# A nanobody against a TrkA family potassium uptake protein

The starting design is a nanobody (VHH) that sits against a mostly helical surface of its target, a TrkA family potassium uptake protein from Actinomycetes. All structures and binding changes here are computed, and none has been checked by experiment.

Target sequence: MRVSIAGAGQVGRSIARELIAGGHEVTLIERDAAAIQTDAVADAAWVRADACELASLEELGLETFDVAIAATGDDKANLVHSLLAKTEFGVPRTVARVNHPDNEWLFDHQWGVDAAVSMPRLMAALVEEAVEGQAGSTENAGW

Starting design: EVQLVESGGGLVQAGGSLRLSCVASGITISGRLMAWYRQPPGNERDWVATIFLRILLYADSVKGRFTVSRDNAKNTLYLQMNSLEPEDTATYYCWDLEEDIWGQGTLVTVSS

Predicted structure:
């Protein structure tokens, strides 16, 4: 699959490495020139662009991607990117990172987000599983 | 200071039409992601419509009956509501994503 990732911080880079290891083609989109460190994910394409600017996404050819991942630290930017990717570029699948639980209500499939991942909520759910369940099964998952 | 002020609500017969206005001050609405929400009496706030650039999105319950638009010269967001049903009775709010602010709301009552 061809995957775009908006935001080349630690989360975006980690996602890129996992997807590349799985045999996917990954493009990292980062606005901040100082955050562009191509050696950090050498097998990814790196593009300096604003993921919320329509003209930049047109120039990137965002419509050629199978999946658009919005993984910046800015929830509003992640929402806008997902909306553009789905509605203006017809990207088949959009996945958005939700940084702040108070913003989860924004991330709806009607706004162009096919899947939203709330890291604090996911972590809380895993803690509750570990507290109530058998500890051995989670340790075998390769944490 | 950023403010959104809704108006145009009122009592209307089923099948009728209303146009709601949301006048913005302190921001320029051109190109911004803005939305209409509504809160039926005794219920949670429901999404109605979103406008961003030239993108228009509608909740399934209003699609084909409601139209969101904006007039950049008047710095005003509109919601044209046609073929109104009693289920459309609610307080209608406009909202701006970037500032994360709401208007005070305007009440729409649709009688059968």
């Amino acid at each position: 699959m061809r995957v775009s990732i908006a935001g080349a911080g630690q989360v975006g880079r980690s996602i890129a490495r996992e997807l590349i290891a799985g045999g996917h083609e990954v493009t990292l989109i980062e606005r901040d020139a100082a955050a562009i460190q191509t050696d950090a994910v050498a097998d990814a394409a790196w593009v300096r662009a604003d993921a919320c600017e329509l003209a930049s996404l047109e120039e990137l050819g965002l419509e050629t991607f199978d999946v658009a991942i919005a993984a910046t630290g800015d929830d509003k930017a992640n929402l806008v990117h997902s909306l553009l990717a789905k509605t203006e570029f017809g990207v088949p699948r959009t996945v958005a990172r939700v940084n702040h639980p108070d913003n989860e209500w924004l991330f709806d499939h009607q706004w162009g987000v096919d899947a939203a991942v709330s890291m604090p909520r996911l972590m809380a759910a895993l803690v509750e599983e570990a507290v109530e369940g058998q500890a051995g099964s989670t340790e075998n998952a390769g944490w | 200071e950023v403010q959104l002020v809704e108006s145009g609500g009122g009592l209307v017969q089923a099948g009728g039409s209303l146009r709601l206005s949301c006048v913005a001050s302190g921001i320029t609405i051109s190109g911004r992601l803005m939305a209409w929400y509504r809160q039926p009496p005794g219920n949670e706030r429901d999404w109605v419509a979103t406008i961003f650039l030239r993108i228009l999105l509608y909740a399934d319950s209003v699609k084909g009956r409601f139209t969101v638009s904006r007039d950049n010269a008047k710095n005003t967001l509109y919601l044209q509501m046609n073929s109104l049903e009693p289920e459309d009775t609610a307080t209608y709010y406009c909202w701006d994503l970037e500032e994360d602010i709401w208007g005070q709301g305007t009440l729409v009552t649709v009688s059968s």

Numbering runs sequentially along each chain, without an antibody scheme. The binder's CDR2 rests Phe52 against target Val80, Leu83 and Leu84, while CDR3 reaches target Lys76 and Leu79. Binder Leu33, Ala35, Tyr37, Trp47, Trp95 and Trp102 gather around target Trp105 and Trp111. Each trial mutates the reference, meaning the best binder so far.

## CDR2, CDR3 and the target helices

Problem 1: Binder Leu57 only grazes target Leu83, Thr87, Gln110 and Trp111. What does Leu57Phe do?

Solution: It ranks lower and is dropped. The variant cannot be placed reliably on the target, so contacts offer no explanation.

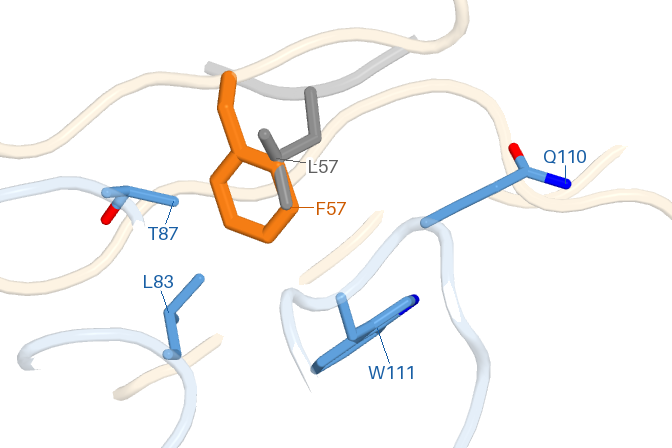
Leu57Phe, with the old side chain gray, the new one orange and target Leu83, Thr87, Gln110 and Trp111 blue. Here and below, any dashes link polar atoms that lie close in one sampled model; the description keeps to bonds found in a majority of the models.

Problem 2: Binder Leu97 touches target Lys76 and Leu79, and its backbone hydrogen-bonds to that lysine. What if Leu97Phe accompanies Leu57Phe?

Solution: The pair is predicted to be beneficial and becomes the reference. The binder shifts: Phe57 meets target Leu83 and Leu84, replacing binder Phe52 there, and Phe97 spans target Asp75, Lys76, Leu79, Asn103 and Leu106. Binder Leu33 gains target Lys76 and Val80, and binder Tyr37 hydrogen-bonds to target Trp111. Phe97 probably fills its pocket better than leucine, favoring a pose that suits Phe57, though Leu97Phe is untested alone.

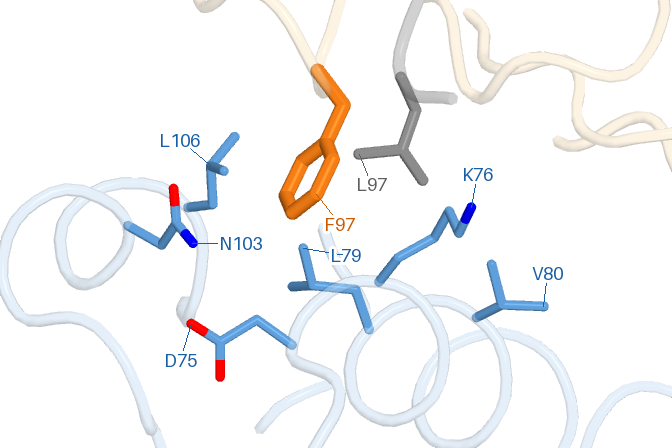
Leu97Phe among target Asp75, Lys76, Leu79, Val80, Asn103 and Leu106.

Problem 3: Binder Phe57 now lies against target Leu83 and Leu84. How does Phe57Tyr fare?

Solution: It is predicted to be strongly deleterious, and no dependable pose emerges. The added hydroxyl may be costly to bury against leucines, whose side chains cannot hydrogen-bond.

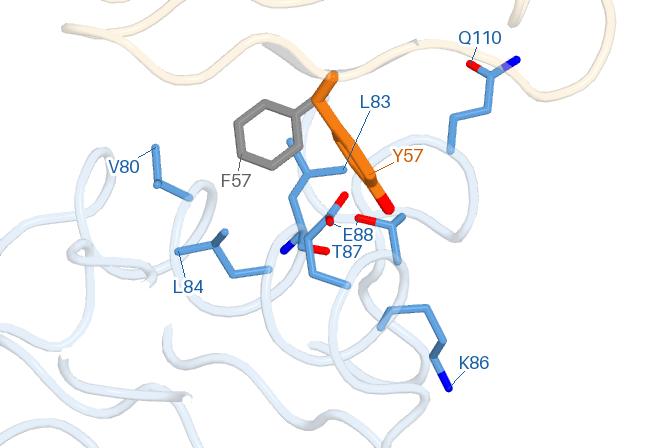
Phe57Tyr overlaid on the earlier pose, near target Val80, Leu83, Leu84 and Thr87.

## CDR1 and CDR2

Problem 4: Binder Leu33 contacts target Lys76, Val80 and Trp111, and binder Thr50 also meets that tryptophan. What follows from Leu33Tyr with Thr50Val?

Solution: The variant ranks far lower, and its placement is uncertain. Tyrosine might crowd target Trp111, but the two mutations' effects cannot be separated.

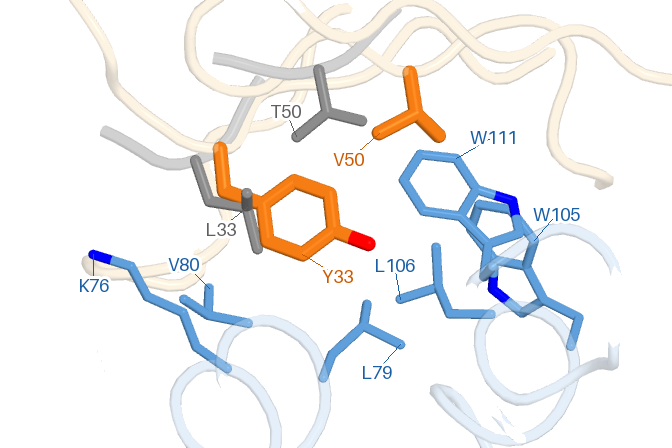
Leu33Tyr and Thr50Val near target Lys76, Val80, Trp105 and Trp111.

Problem 5: Binder Ile55 leans on target Leu84. What is the effect of Ile55Asn?

Solution: It is predicted to boost binding and is carried forward. Asn55 hydrogen-bonds to the backbone of target Cys52, and binder Phe57 gains target Val80. A small amide that pairs with the loop backbone seems more useful here than a nonpolar contact.

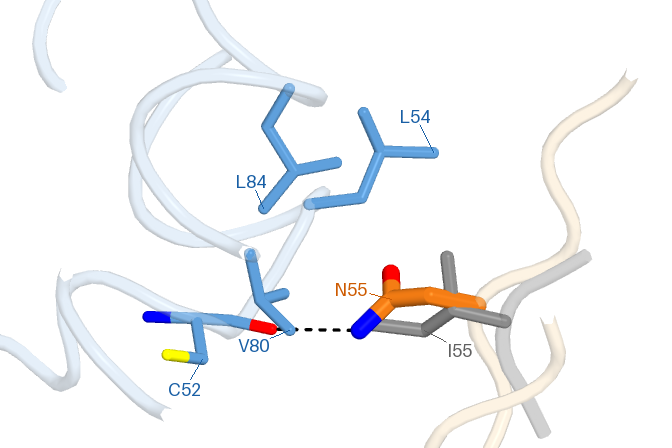
Ile55Asn beside target Cys52, Leu54, Val80 and Leu84.

Problem 6: Binder Ala35 brushes target Trp111, while binder Phe57 covers target Val80, Leu83 and Leu84. How do Ala35Tyr and Phe57Leu fare together?

Solution: They are far inferior by the score, with no trustworthy model of the complex. Tyrosine may be too bulky, leucine may leave a gap, or both.

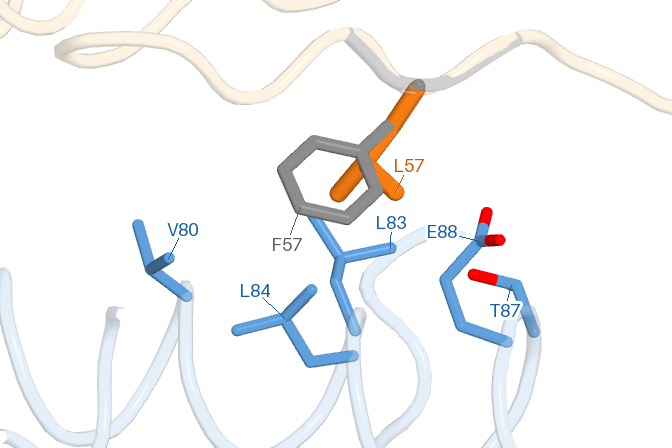
Phe57Leu overlaid on the earlier pose, near target Val80, Leu83 and Leu84.

Problem 7: Binder Arg54 has no consistent contact with the target. What does Arg54Thr do?

Solution: It ranks higher and joins the reference. Thr54 has no lasting target contact either. Binder Phe97's earlier contact with target Asp75 shows up again, but this hardly explains the gain.

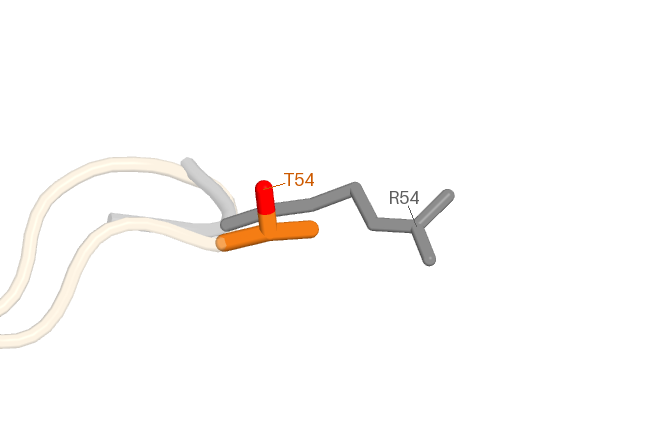
Arg54Thr, with no target residue close enough to draw.

Problem 8: Binder Asn55 hydrogen-bonds to the backbone of target Cys52, and binder Leu56 skims target Glu88. What comes of Asn55Thr plus Leu56Ile?

Solution: The pair is predicted to diminish binding. Ile56 still skims target Glu88, while Thr55 loses the hydrogen bond and only grazes target Leu84. Threonine is plausibly too short to reach the loop, although Leu56Ile could also contribute.

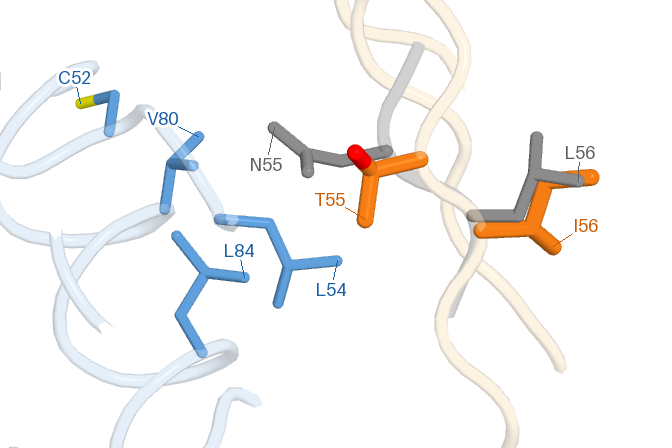
Asn55Thr and Leu56Ile with target Cys52, Leu54, Val80 and Leu84.

## The CDR3 pocket and the helix face

Problem 9: Binder Phe57 covers target Val80, Leu83 and Leu84, and binder Phe97 nestles among target Asp75, Lys76, Leu79, Asn103 and Leu106. What happens with Phe57Tyr and Phe97Gly?

Solution: The combination is predicted to be very harmful, and the pose is unresolved. Phe57Tyr is already damaging alone, so glycine's share is unknown, though it would presumably leave the pocket empty.

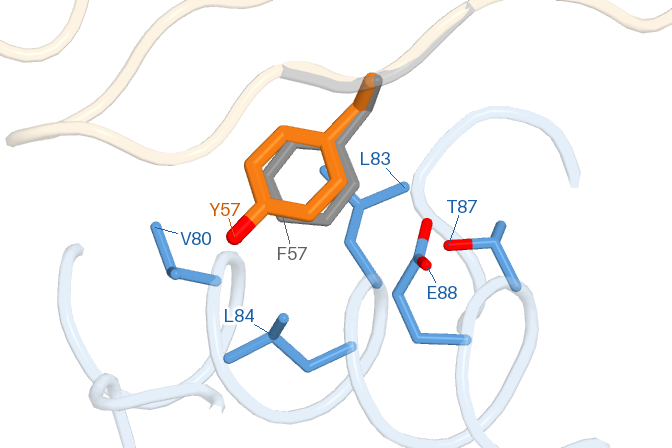
Phe57Tyr superimposed on the earlier pose, beside target Val80, Leu83 and Leu84.

Problem 10: With binder Phe97 in that same pocket, between target Leu79 and Leu106, how does Phe97Ile compare?

Solution: It ranks far lower and yields no reliable placement. A smaller, branched side chain probably cannot span the pocket as a flat ring does.

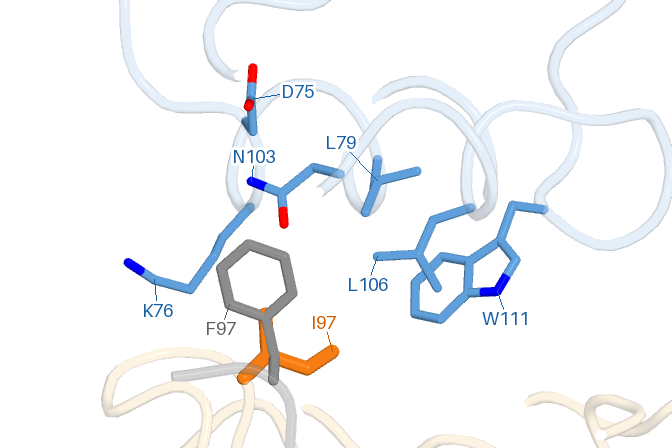
Phe97Ile among target Asp75, Lys76, Leu79, Asn103, Leu106 and Trp111.

Problem 11: Binder Phe97's contacts include both those leucines and the polar target Asp75 and Asn103. What about Phe97Tyr?

Solution: It is predicted to be neutral, so the reference keeps Phe97. Tyr97 retains target Lys76, Asn103 and Leu106 and hydrogen-bonds to Asn103, but loses Asp75 and Leu79. The new bond may roughly offset the lost packing.

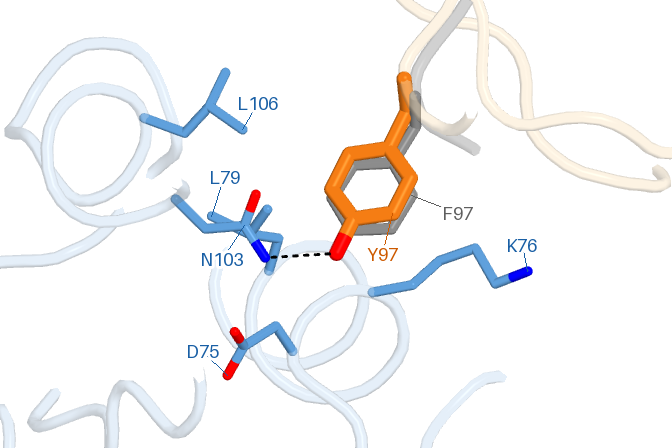
Phe97Tyr among target Asp75, Lys76, Leu79, Asn103 and Leu106.

## Around target Lys76 and Cys52

Problem 12: Binder Asn55 bonds to the backbone of target Cys52, and binder Glu98 forms a salt bridge with target Lys76. What do Asn55Trp and Glu98Tyr do?

Solution: Together they are predicted to diminish binding sharply, leaving no credible pose. Both polar links are probably lost, but neither mutation can be singled out.

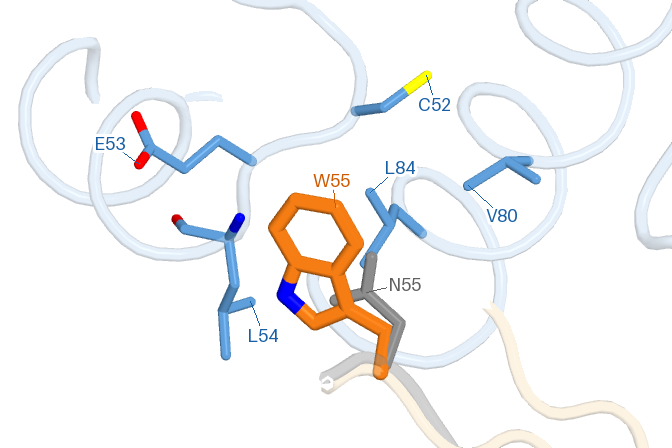
Asn55Trp overlaid on the earlier pose, near target Cys52, Glu53, Leu54, Val80 and Leu84.

Problem 13: Binder Leu33 sits against target Lys76, Val80 and Trp111. How does Leu33Gln fare?

Solution: By the score it is far inferior, and its position on the target is uncertain. An amide likely fits poorly among a valine, an indole ring and lysine's hydrocarbon stem.

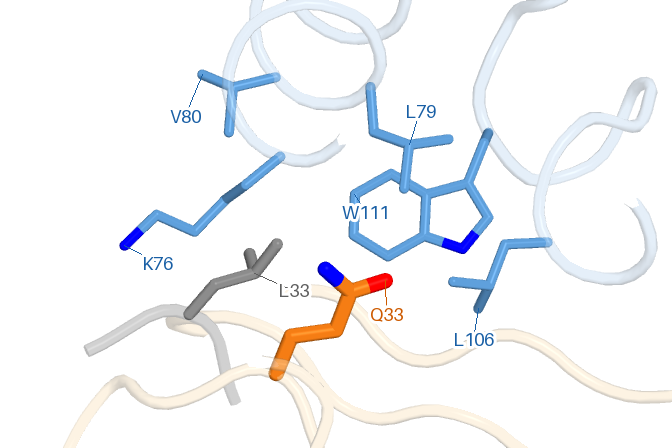
Leu33Gln near target Lys76, Leu79, Val80, Leu106 and Trp111.

Problem 14: Binder Glu98 pairs with target Lys76. What follows from Glu98Asp?

Solution: It is predicted to be harmless but no improvement, so Glu98 stays. Asp98 keeps the salt bridge, although binder Leu33 loses target Val80. Charge appears to matter more than length here.

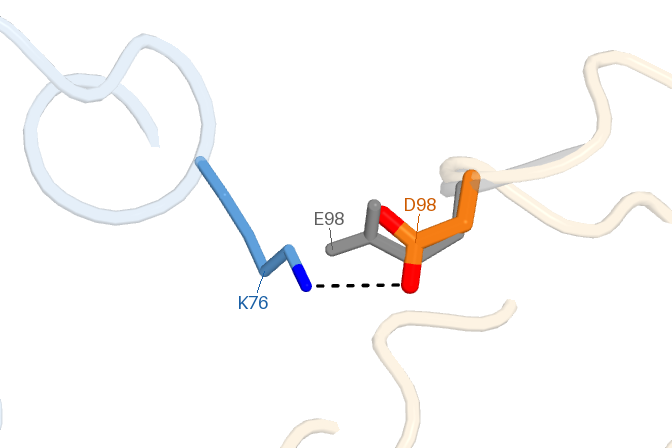
Glu98Asp beside target Lys76.

Problem 15: Binder Phe57 rests on target Val80, Leu83 and Leu84. What does Phe57Trp do?

Solution: It ranks lower. Trp57 keeps target Leu83 and Leu84 and trades Val80 for Thr87, to which it hydrogen-bonds. Meanwhile, binder Phe52 and Asn55 both lose target Cys52. The larger ring may nudge CDR2 off that loop, costing more than the new bond returns.

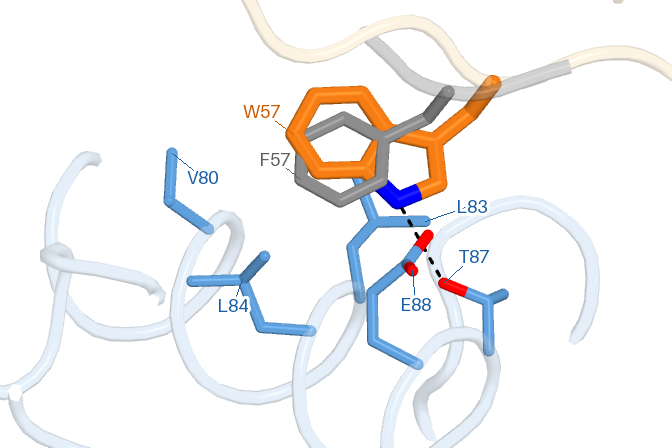
Phe57Trp against target Val80, Leu83, Leu84, Thr87 and Glu88.

## The whole interface

The best design, from trial 7, carries Arg54Thr, Ile55Asn, Leu57Phe and Leu97Phe. It ranks far higher than the start, and its interface is predicted with moderate confidence.

Final design: EVQLVESGGGLVQAGGSLRLSCVASGITISGRLMAWYRQPPGNERDWVATIFLTNLFYADSVKGRFTVSRDNAKNTLYLQMNSLEPEDTATYYCWDFEEDIWGQGTLVTVSS

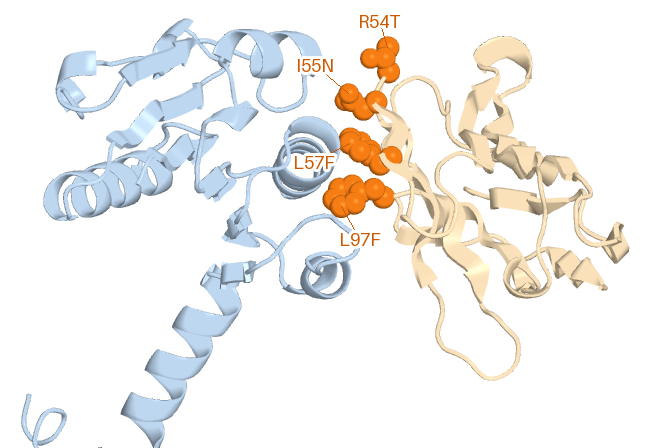
The final complex, with the target pale blue, the binder pale orange and side chains that differ from the start as orange spheres.

The predictions favor three nonpolar anchors on the binder. Position 97 wants an aromatic ring, phenylalanine or tyrosine, between target Lys76 and Leu106. With Phe97 present, position 57 prefers phenylalanine against target Val80, Leu83 and Leu84. Position 33 suits leucine, beside target Val80 and Trp111. Binder Tyr37, Trp47, Trp95 and Trp102 surround the target's Trp105 and Trp111, though no trial tests them.

Around these anchors, the models favor Asn55 for the backbone of target Cys52 and accept either acidic residue at 98 for target Lys76. They also prefer threonine to arginine at binder position 54, for unclear reasons.

The predictions argue against glutamine at 33, tyrosine or tryptophan at 57 and isoleucine at 97. Large aromatics at 33, 35, 55 and 98 also look risky, but that evidence comes only from paired mutations.